The target is chorismate mutase from Alicyclobacillus.

Target sequence: MDDQELQTLRGKIDEIDDQLIACLAERMQLVLEVAARKLEIDCPIVQQNRAIEVENHYIHMGKALGLDSQFMTDIFHKIHNESCRMQARLWQI

Starting minibinder: SEKRKRLLAAVIRLFAEIERRRRSPEYTEADREADRRLIERVLEEAKKSPAGYERIVKYIEDFLAQL

Structure prediction before any mutation:
């Protein structure tokens, strides 16, 4: 059974998901620019203090918006791990 | 080597910029052809380089194939 209200809500979620994916793509483009700079100055891929600062920002802002802290931690680590993987691949070139 | 690092960094930045522009609906076929020609020039210069640039050449070739 096609419920019109459910289909409308699914469409709104699809639009939000498009924005999320676009933001992730843009973030990963910036990671490539960071990787290029790190190559020039021989900076380590993982900068532990910076990673901790960003994780805390995710948790703090997520909490302010009503999002679970463990969920925000998991989201950050998925993004961070992919960012580090991308940089490591470029480093091997 | 310092030259190798500078080349690789420049290539990474170029490809990131091209990918950003390609996401725009204002990116035209003429833009794509201009980017292709620029990348081909970069590839030719990289191929003239001493041994040790083979992975950079491969990286450029792979990007060009997907453009």
């Amino acid at each position: 059974m096609d419920d019109q209200e459910l289909q409308t809500l699914r469409g709104k979620i699809d639009e939000i998901d498009d924005q999320l994916i676009a933001c992730l793509a843009e973030r990963m483009q910036l990671v490539l620019e960071v990787a290029a700079r790190k190559l020039e100055i021989d900076c380590p891929i993982v900068q532990q203090n910076r990673a901790i600062e960003v994780e805390n920002h995710y948790i703090h802002m997520g909490k302010a918006l009503g999002l679970d802290s463990q969920f925000m931690t998991d989201i950050f680590h998925k993004i961070h791990n992919e960012s580090c993987r991308m940089q490591a691949r470029l480093w091997q070139i | 080597s310092e030259k190798r690092k500078r080349l690789l960094a420049a290539v990474i930045r170029l490809f990131a910029e091209i990918e950003r522009r390609r996401r725009s609906p204002e990116y035209t076929e003429a833009d794509r052809e201009a980017d292709r020609r620029l990348i081909e020039r970069v590839l030719e210069e990289a191929k003239k380089s001493p041994a040790g640039y083979e992975r950079i050449v491969k990286y450029i070739e792979d990007f060009l194939a997907q453009l």

Nothing here has been measured; all structures and effects on binding are computed predictions.

## Design 1: Position 13

The Arg13His variant of the binder is predicted to lose much of its affinity. In the starting sequence, our first template, Arg13 on helix 1 rests against target Ala36 and forms a salt bridge with target Glu40. With histidine, the binder cannot be placed reliably, perhaps because this shorter, mostly uncharged side chain cannot sustain the bridge.

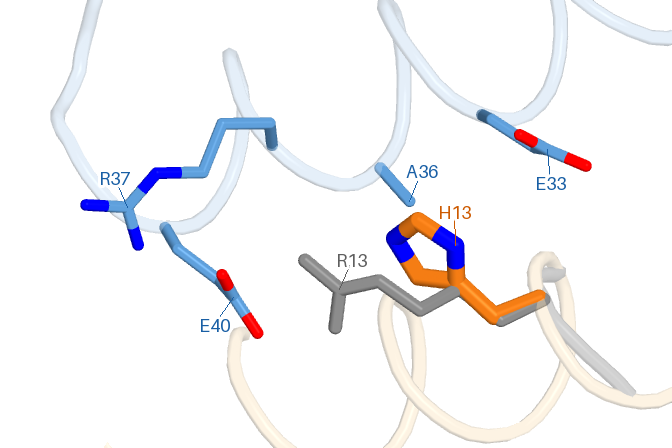
Arg13His overlaid on the template's pose, with the old side chain gray, the new one orange, and target Glu33, Ala36, Arg37 and Glu40 blue. Throughout, dashed lines are the polar contacts of just the one model drawn; the text follows the consensus of the predictions, so the two can differ.

## Design 2: Positions 16, 20 and 56

The predicted outcome of Ala16Gln, Arg20Tyr and Ile56Phe is a large loss of binding. In the template, Ala16 touches target Leu32, Arg20 grazes target Gln29, and Ile56 on helix 3 meets target Ile93. No dependable pose emerges for the variant. The added bulk may crowd the interface, but no single substitution can be blamed.

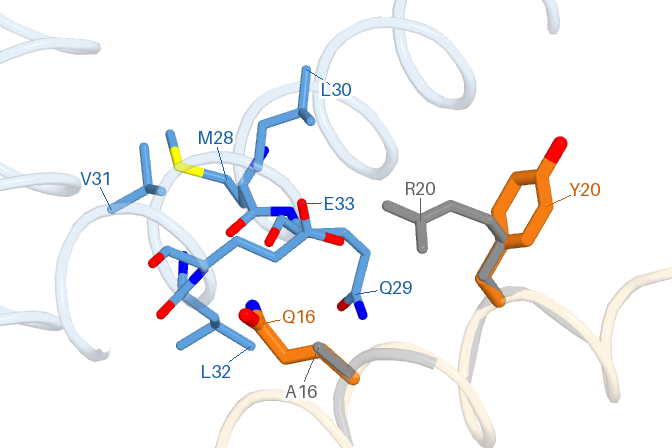
Ala16Gln and Arg20Tyr overlaid on the template's pose, beside target Met28 through Glu33.

## Design 3: Positions 17 and 38

With Glu17Gln and Leu38Ala applied, binding is expected to be enhanced. Neither binder position, on helices 1 and 2 respectively, holds a steady target contact before or after, so contacts do not explain the gain. This design becomes the template.

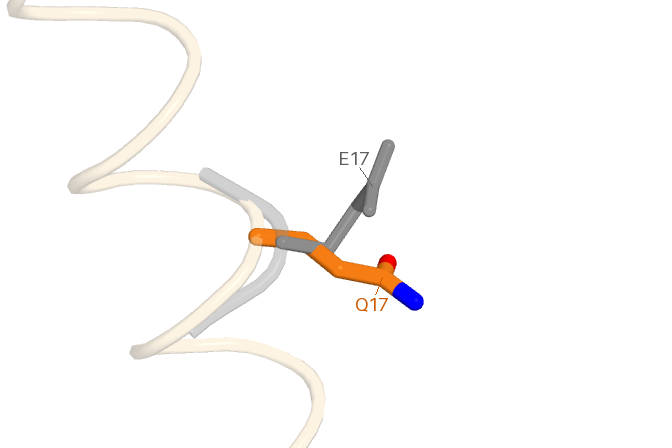
Glu17Gln, with no target residue near enough to draw.

## Design 4: Positions 9 and 19

After Ala9Val and Glu19Ser, modelled binding remains comparable. Binder Ala9 touches target Ala36 and Glu40, whereas valine keeps only Glu40; position 19 skims target Gln29 either way. Binder Arg13 also loses target Ala36, and binder Ala16 shifts from target Leu32 to Gln29 and Glu33. The helix seems to accommodate valine without benefit, and the template stays.

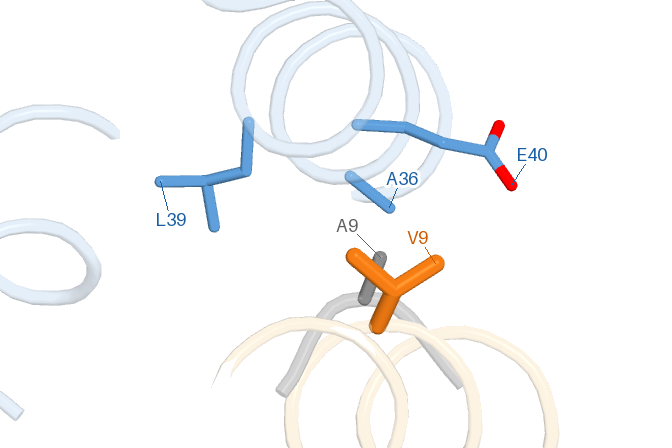
Ala9Val beside target Ala36, Leu39 and Glu40.

## Design 5: Positions 4, 23 and 55

Once Arg4Tyr, Arg23Leu and Arg55Lys are introduced, the predicted interaction strengthens. On helix 1, Tyr4 keeps arginine's hydrogen bond to the backbone of target Ile93 and adds packing against that residue, while Leu23 extends the contact with target Ala25 to Glu26. On helix 3, Lys55 retains target Ile93 but gives up a hydrogen bond to the backbone of target Gln92.

Elsewhere, binder Gln17 gains a hydrogen bond to target Glu33, and binder Ala16 trades target Leu32 for Gln29 and Glu33. Extra nonpolar packing at both ends of helix 1 may explain the gain, although no substitution is tested alone. All three enter the template.

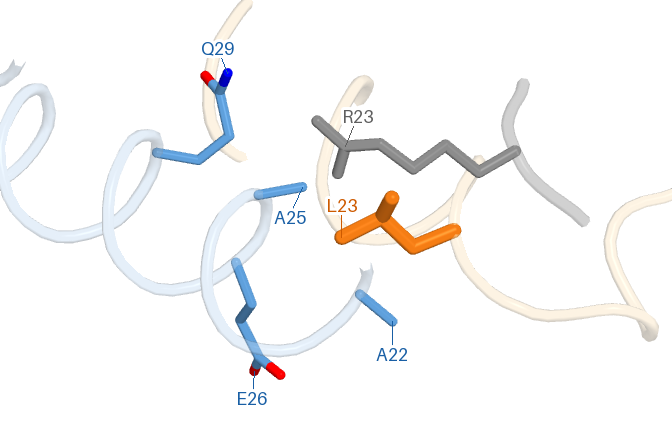
Arg23Leu beside target Ala22, Ala25, Glu26 and Gln29.

## Design 6: Positions 23, 55 and 59

For Leu23His, Lys55Trp and Tyr59Phe, the computed verdict is strongly detrimental. The template sets Leu23 against target Ala25 and Glu26, Lys55 against target Ile93, and Tyr59 against target Leu90 and Ile93. The variant finds no convincing placement. Histidine's polarity, tryptophan's bulk or the missing tyrosine hydroxyl could each contribute.

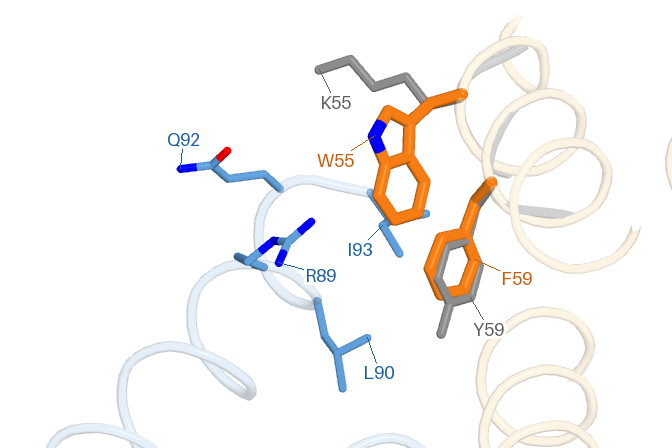
Lys55Trp and Tyr59Phe overlaid on the template's pose, near target Arg89, Leu90, Gln92 and Ile93.

## Design 7: Positions 5 and 15

The variant carrying Lys5Phe and Phe15Thr loses a great deal of predicted affinity. Binder Lys5 lies against target Leu39 and pairs with target Asp42, while binder Phe15 only brushes target Gln29. The new pose is uncertain. Phenylalanine cannot replace the salt bridge, and threonine may support helix 1 poorly.

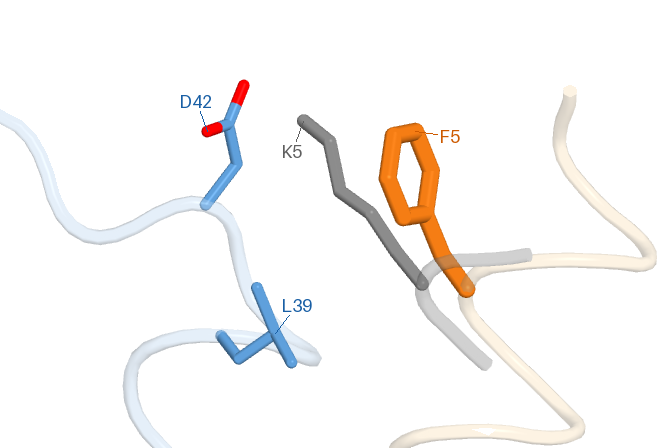
Lys5Phe overlaid on the template's pose, near target Leu39 and Asp42.

## Design 8: Positions 9, 12 and 23

The modelled outcome of Ala9Val, Ile12Met and Leu23Ile is a large loss. Val9 exchanges target Ala36 for Leu39, Met12 exchanges target Leu32 for Ala35, and Ile23 keeps leucine's partners. Binder Ala16 loses target Gln29, binder Gln17 loses its hydrogen bond, and binder Arg13 approaches the like charge of target Arg37. Since Val9 is tolerated in design 4, the other substitutions or the combination may be displacing helix 1.

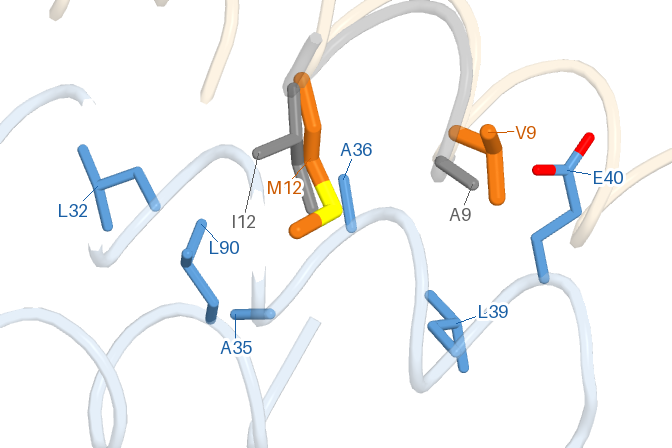
Ile12Met and Ala9Val among target Leu32, Ala35, Ala36, Leu39, Glu40 and Leu90.

## Design 9: Positions 2, 20 and 65

With Glu2Arg, Arg20Ala and Ala65Pro applied, binding is expected to be reduced. In this template, Arg20 forms salt bridges with target Glu26 and Glu33 and lies across Gln29 and Leu30; alanine retains only Gln29. Binder Ala16 and Ile56 also lose target Glu33 and Ile93, respectively. These losses plausibly outweigh relieving the repulsion between binder Glu2 and target Asp42. Pro65 makes no lasting target contact but could disturb helix 3.

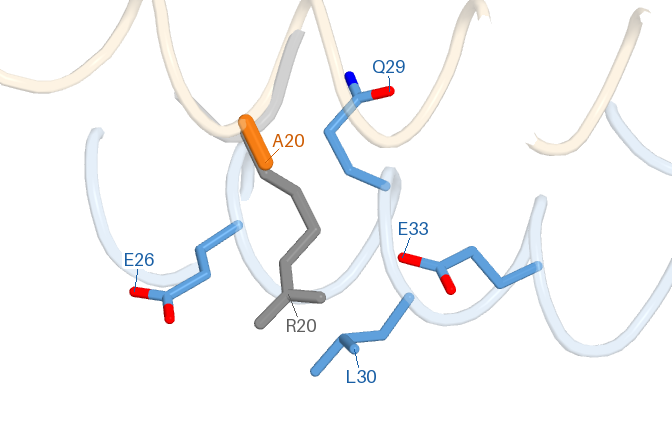
Arg20Ala beside target Glu26, Gln29, Leu30 and Glu33.

## Design 10: Position 22

After Arg22Lys, predicted binding improves. Neither side chain at this helix 1 position consistently touches the target, and binder Ile56 loses its contact with target Ile93, so the contacts leave the gain unexplained. Lys22 joins the template.

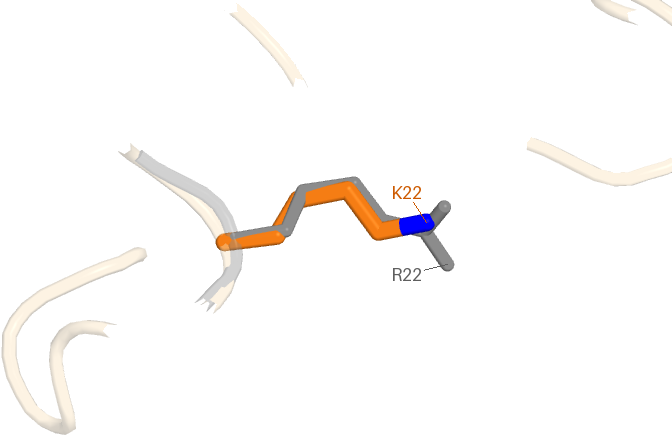
Arg22Lys, with no target residue close enough to show.

## Design 11: Positions 6, 26 and 66

Once Arg6Pro, Glu26Lys and Gln66Lys are introduced into the binder, the modelled interaction persists essentially unaltered. These positions, in helix 1, a loop and helix 3, lack stable target contacts in either version, which may be why even proline is tolerated. None is carried forward.

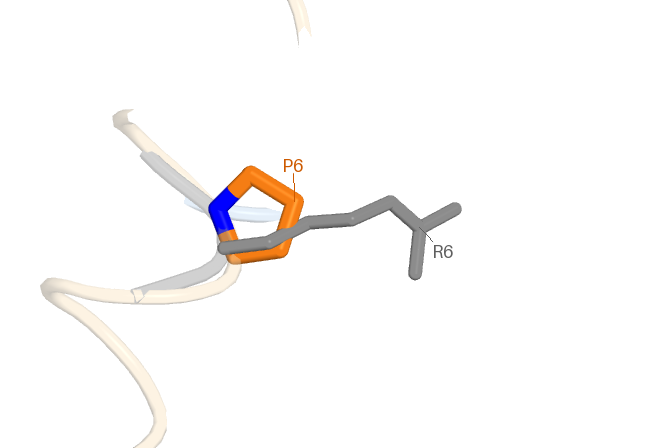
Arg6Pro, with no target residue within drawing range.

## Design 12: Positions 5 and 23

For Lys5Glu with Leu23Ile, the predicted verdict is severely detrimental. The template's Lys5 pairs with target Asp42 and its Leu23 meets target Ala25 and Glu26, but the variant has no reliable pose. Glutamate would turn an attraction into a repulsion, a likely cause, although Ile23 may share responsibility.

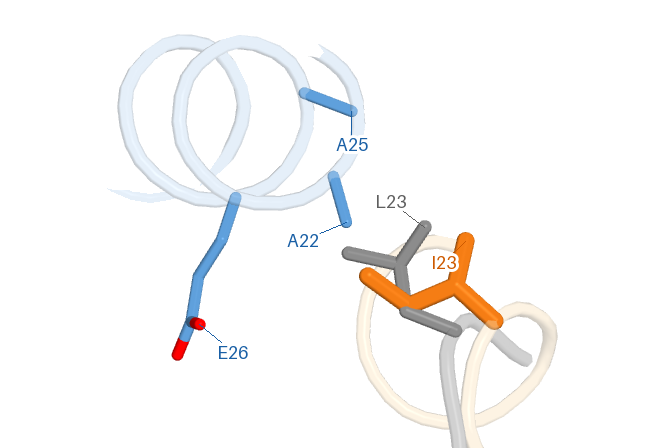
Leu23Ile overlaid on the template's pose, near target Ala22, Ala25 and Glu26.

## Design 13: Positions 15, 16 and 50

The Phe15Leu, Ala16Pro and Pro50Gly variant is computed to lose affinity sharply. In the template, Phe15 grazes target Gln29, Ala16 sits against target Gln29 and Glu33, and loop residue Pro50 has no steady partner. The variant cannot be positioned with confidence. Proline lacks the backbone hydrogen a helix needs, so Pro16 may distort helix 1 in the middle of the interface, though it is not tested alone.

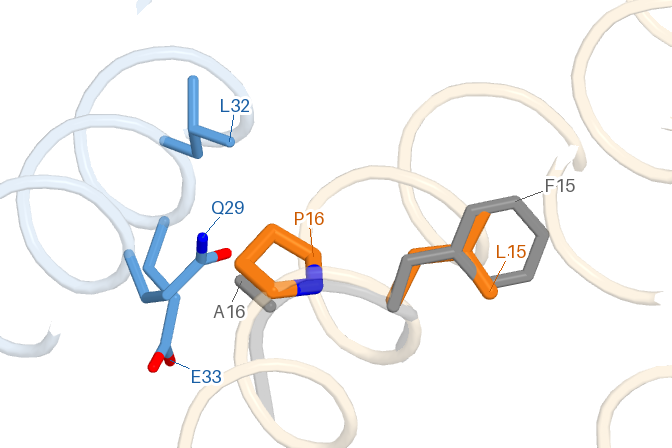
Ala16Pro and Phe15Leu overlaid on the template's pose, near target Gln29, Leu32 and Glu33.

## Design 14: Position 13

The expected outcome of Arg13Ser for engagement of the target is a loss. The salt bridge to target Glu40 disappears, and serine scarcely reaches target Glu33 and Ala36. Binder Gln17 loses its hydrogen bond, although binder Ile56 regains target Ile93. As with histidine, arginine's reach and charge appear to be missed.

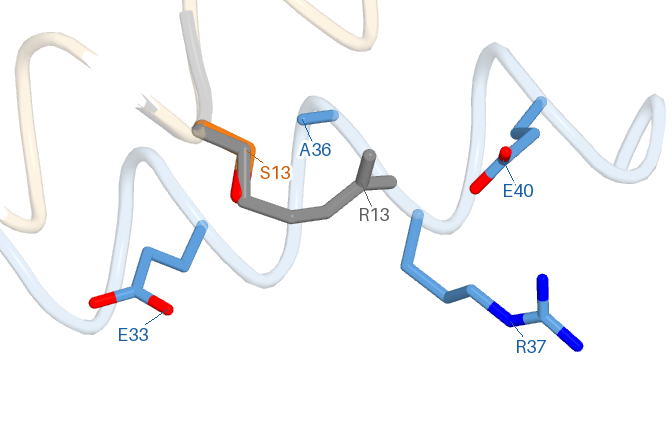
Arg13Ser beside target Glu33, Ala36, Arg37 and Glu40.

## Design 15: Position 49

With Ser49Arg applied, predicted binding is maintained. This binder loop position has no persistent target contact as either residue, so the added charge apparently finds no partner. The template keeps serine.

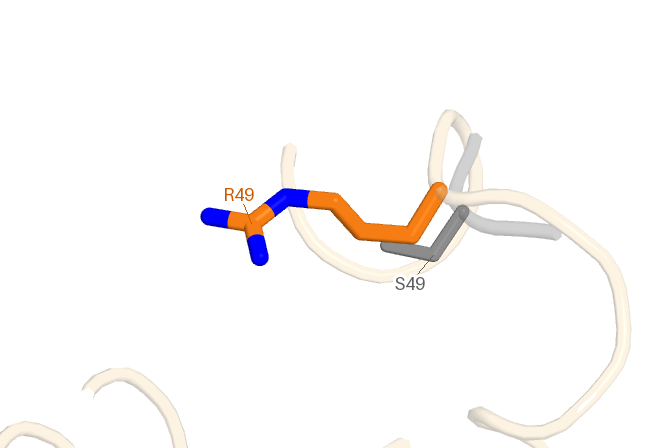
Ser49Arg, with no target residue near enough to appear.

## Design 16: Positions 8, 9 and 23

After Leu8Ala, Ala9Gly and Leu23Ile, modelled binding deteriorates greatly. Binder Leu8 spans target Leu39 and Ile93, but alanine hardly reaches Leu39. Gly9 reduces the packing against target Ala36 and Glu40 to glancing contact. Binder Ile23 adds target Ala22 and binder Ile12 adds target Ile93, apparently too little to replace the lost nonpolar surface.

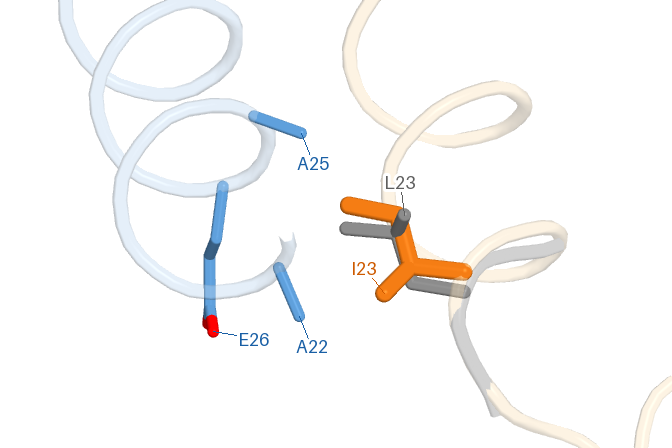
Leu23Ile beside target Ala22, Ala25 and Glu26.

## Design 17: Positions 13 and 19

Once Arg13Gln and Glu19Phe are introduced, the predicted interaction weakens drastically. Neutral Gln13 forfeits the salt bridge and only brushes target Ala36 and Glu40. Phe19 keeps target Gln29 and adds Ala25, but binder Ala16 and Arg20 both lose that Gln29, and binder Gln17 loses its hydrogen bond. The missing bridge fits the other results at position 13, and the new ring may also displace its neighbours.

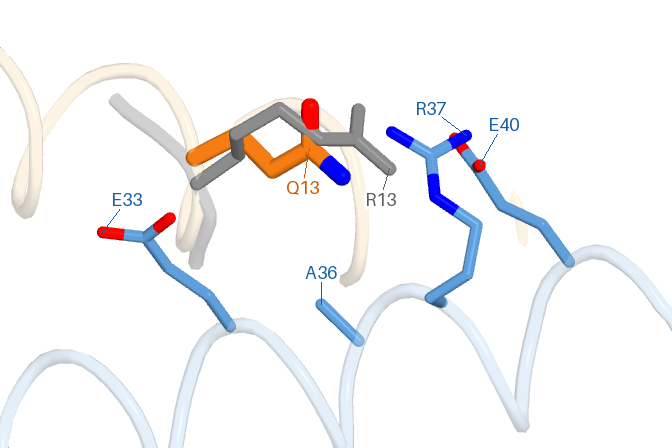
Arg13Gln beside target Glu33, Ala36, Arg37 and Glu40.

## Design 18: Position 66

For Gln66Ala, the computed verdict is inconsequential. Neither residue, near the end of binder helix 3, steadily engages the target, and the template is unchanged.

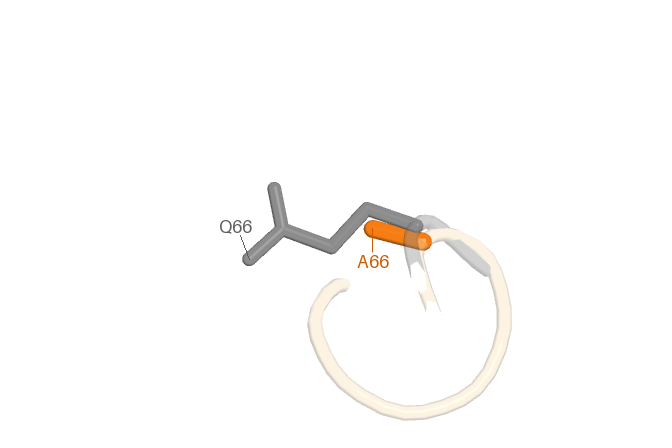
Gln66Ala, with no target residue close enough to draw.

## The overall best design

Design 10 is the best, carrying Arg4Tyr, Glu17Gln, Arg22Lys, Arg23Leu, Leu38Ala and Arg55Lys. It is predicted to bind far better than the starting sequence, with moderate confidence in its modelled interface.

Final sequence: SEKYKRLLAAVIRLFAQIERRKLSPEYTEADREADRRAIERVLEEAKKSPAGYEKIVKYIEDFLAQL

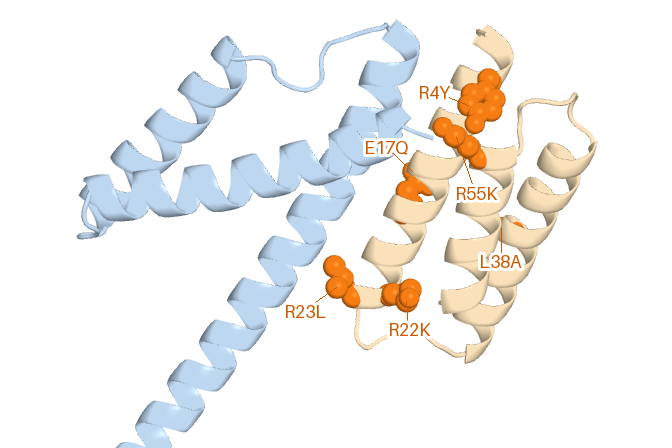
The whole final complex, with the target pale blue, the binder pale orange, and side chains that differ from the start as orange spheres.

## What the target wants

The predictions favor a binder whose helix 1 combines nonpolar packing with long, positive side chains. Binder Leu8 and Ile12 cover target Leu32, Ala36, Leu39, Leu90 and Ile93, with small alanines alongside at 9 and 16. Binder Lys5 pairs with target Asp42, Arg13 with target Glu40, and Arg20 with target Glu26 and Glu33. The evidence is cleanest for Arg13, the only one of these changed alone.

Around that centre, the favored design places Tyr4, Lys55 and Tyr59 against target Ile93, Leu23 against target Ala25 and Glu26, and a neutral hydrogen-bonding Gln17 beside target Glu33.

The predictions argue against removing the salt bridges. More tentatively, since the substitutions come in groups, they disfavor shrinking binder positions 8 and 9, methionine at 12, bulk or proline at 16, and larger aromatics at 55 or 56.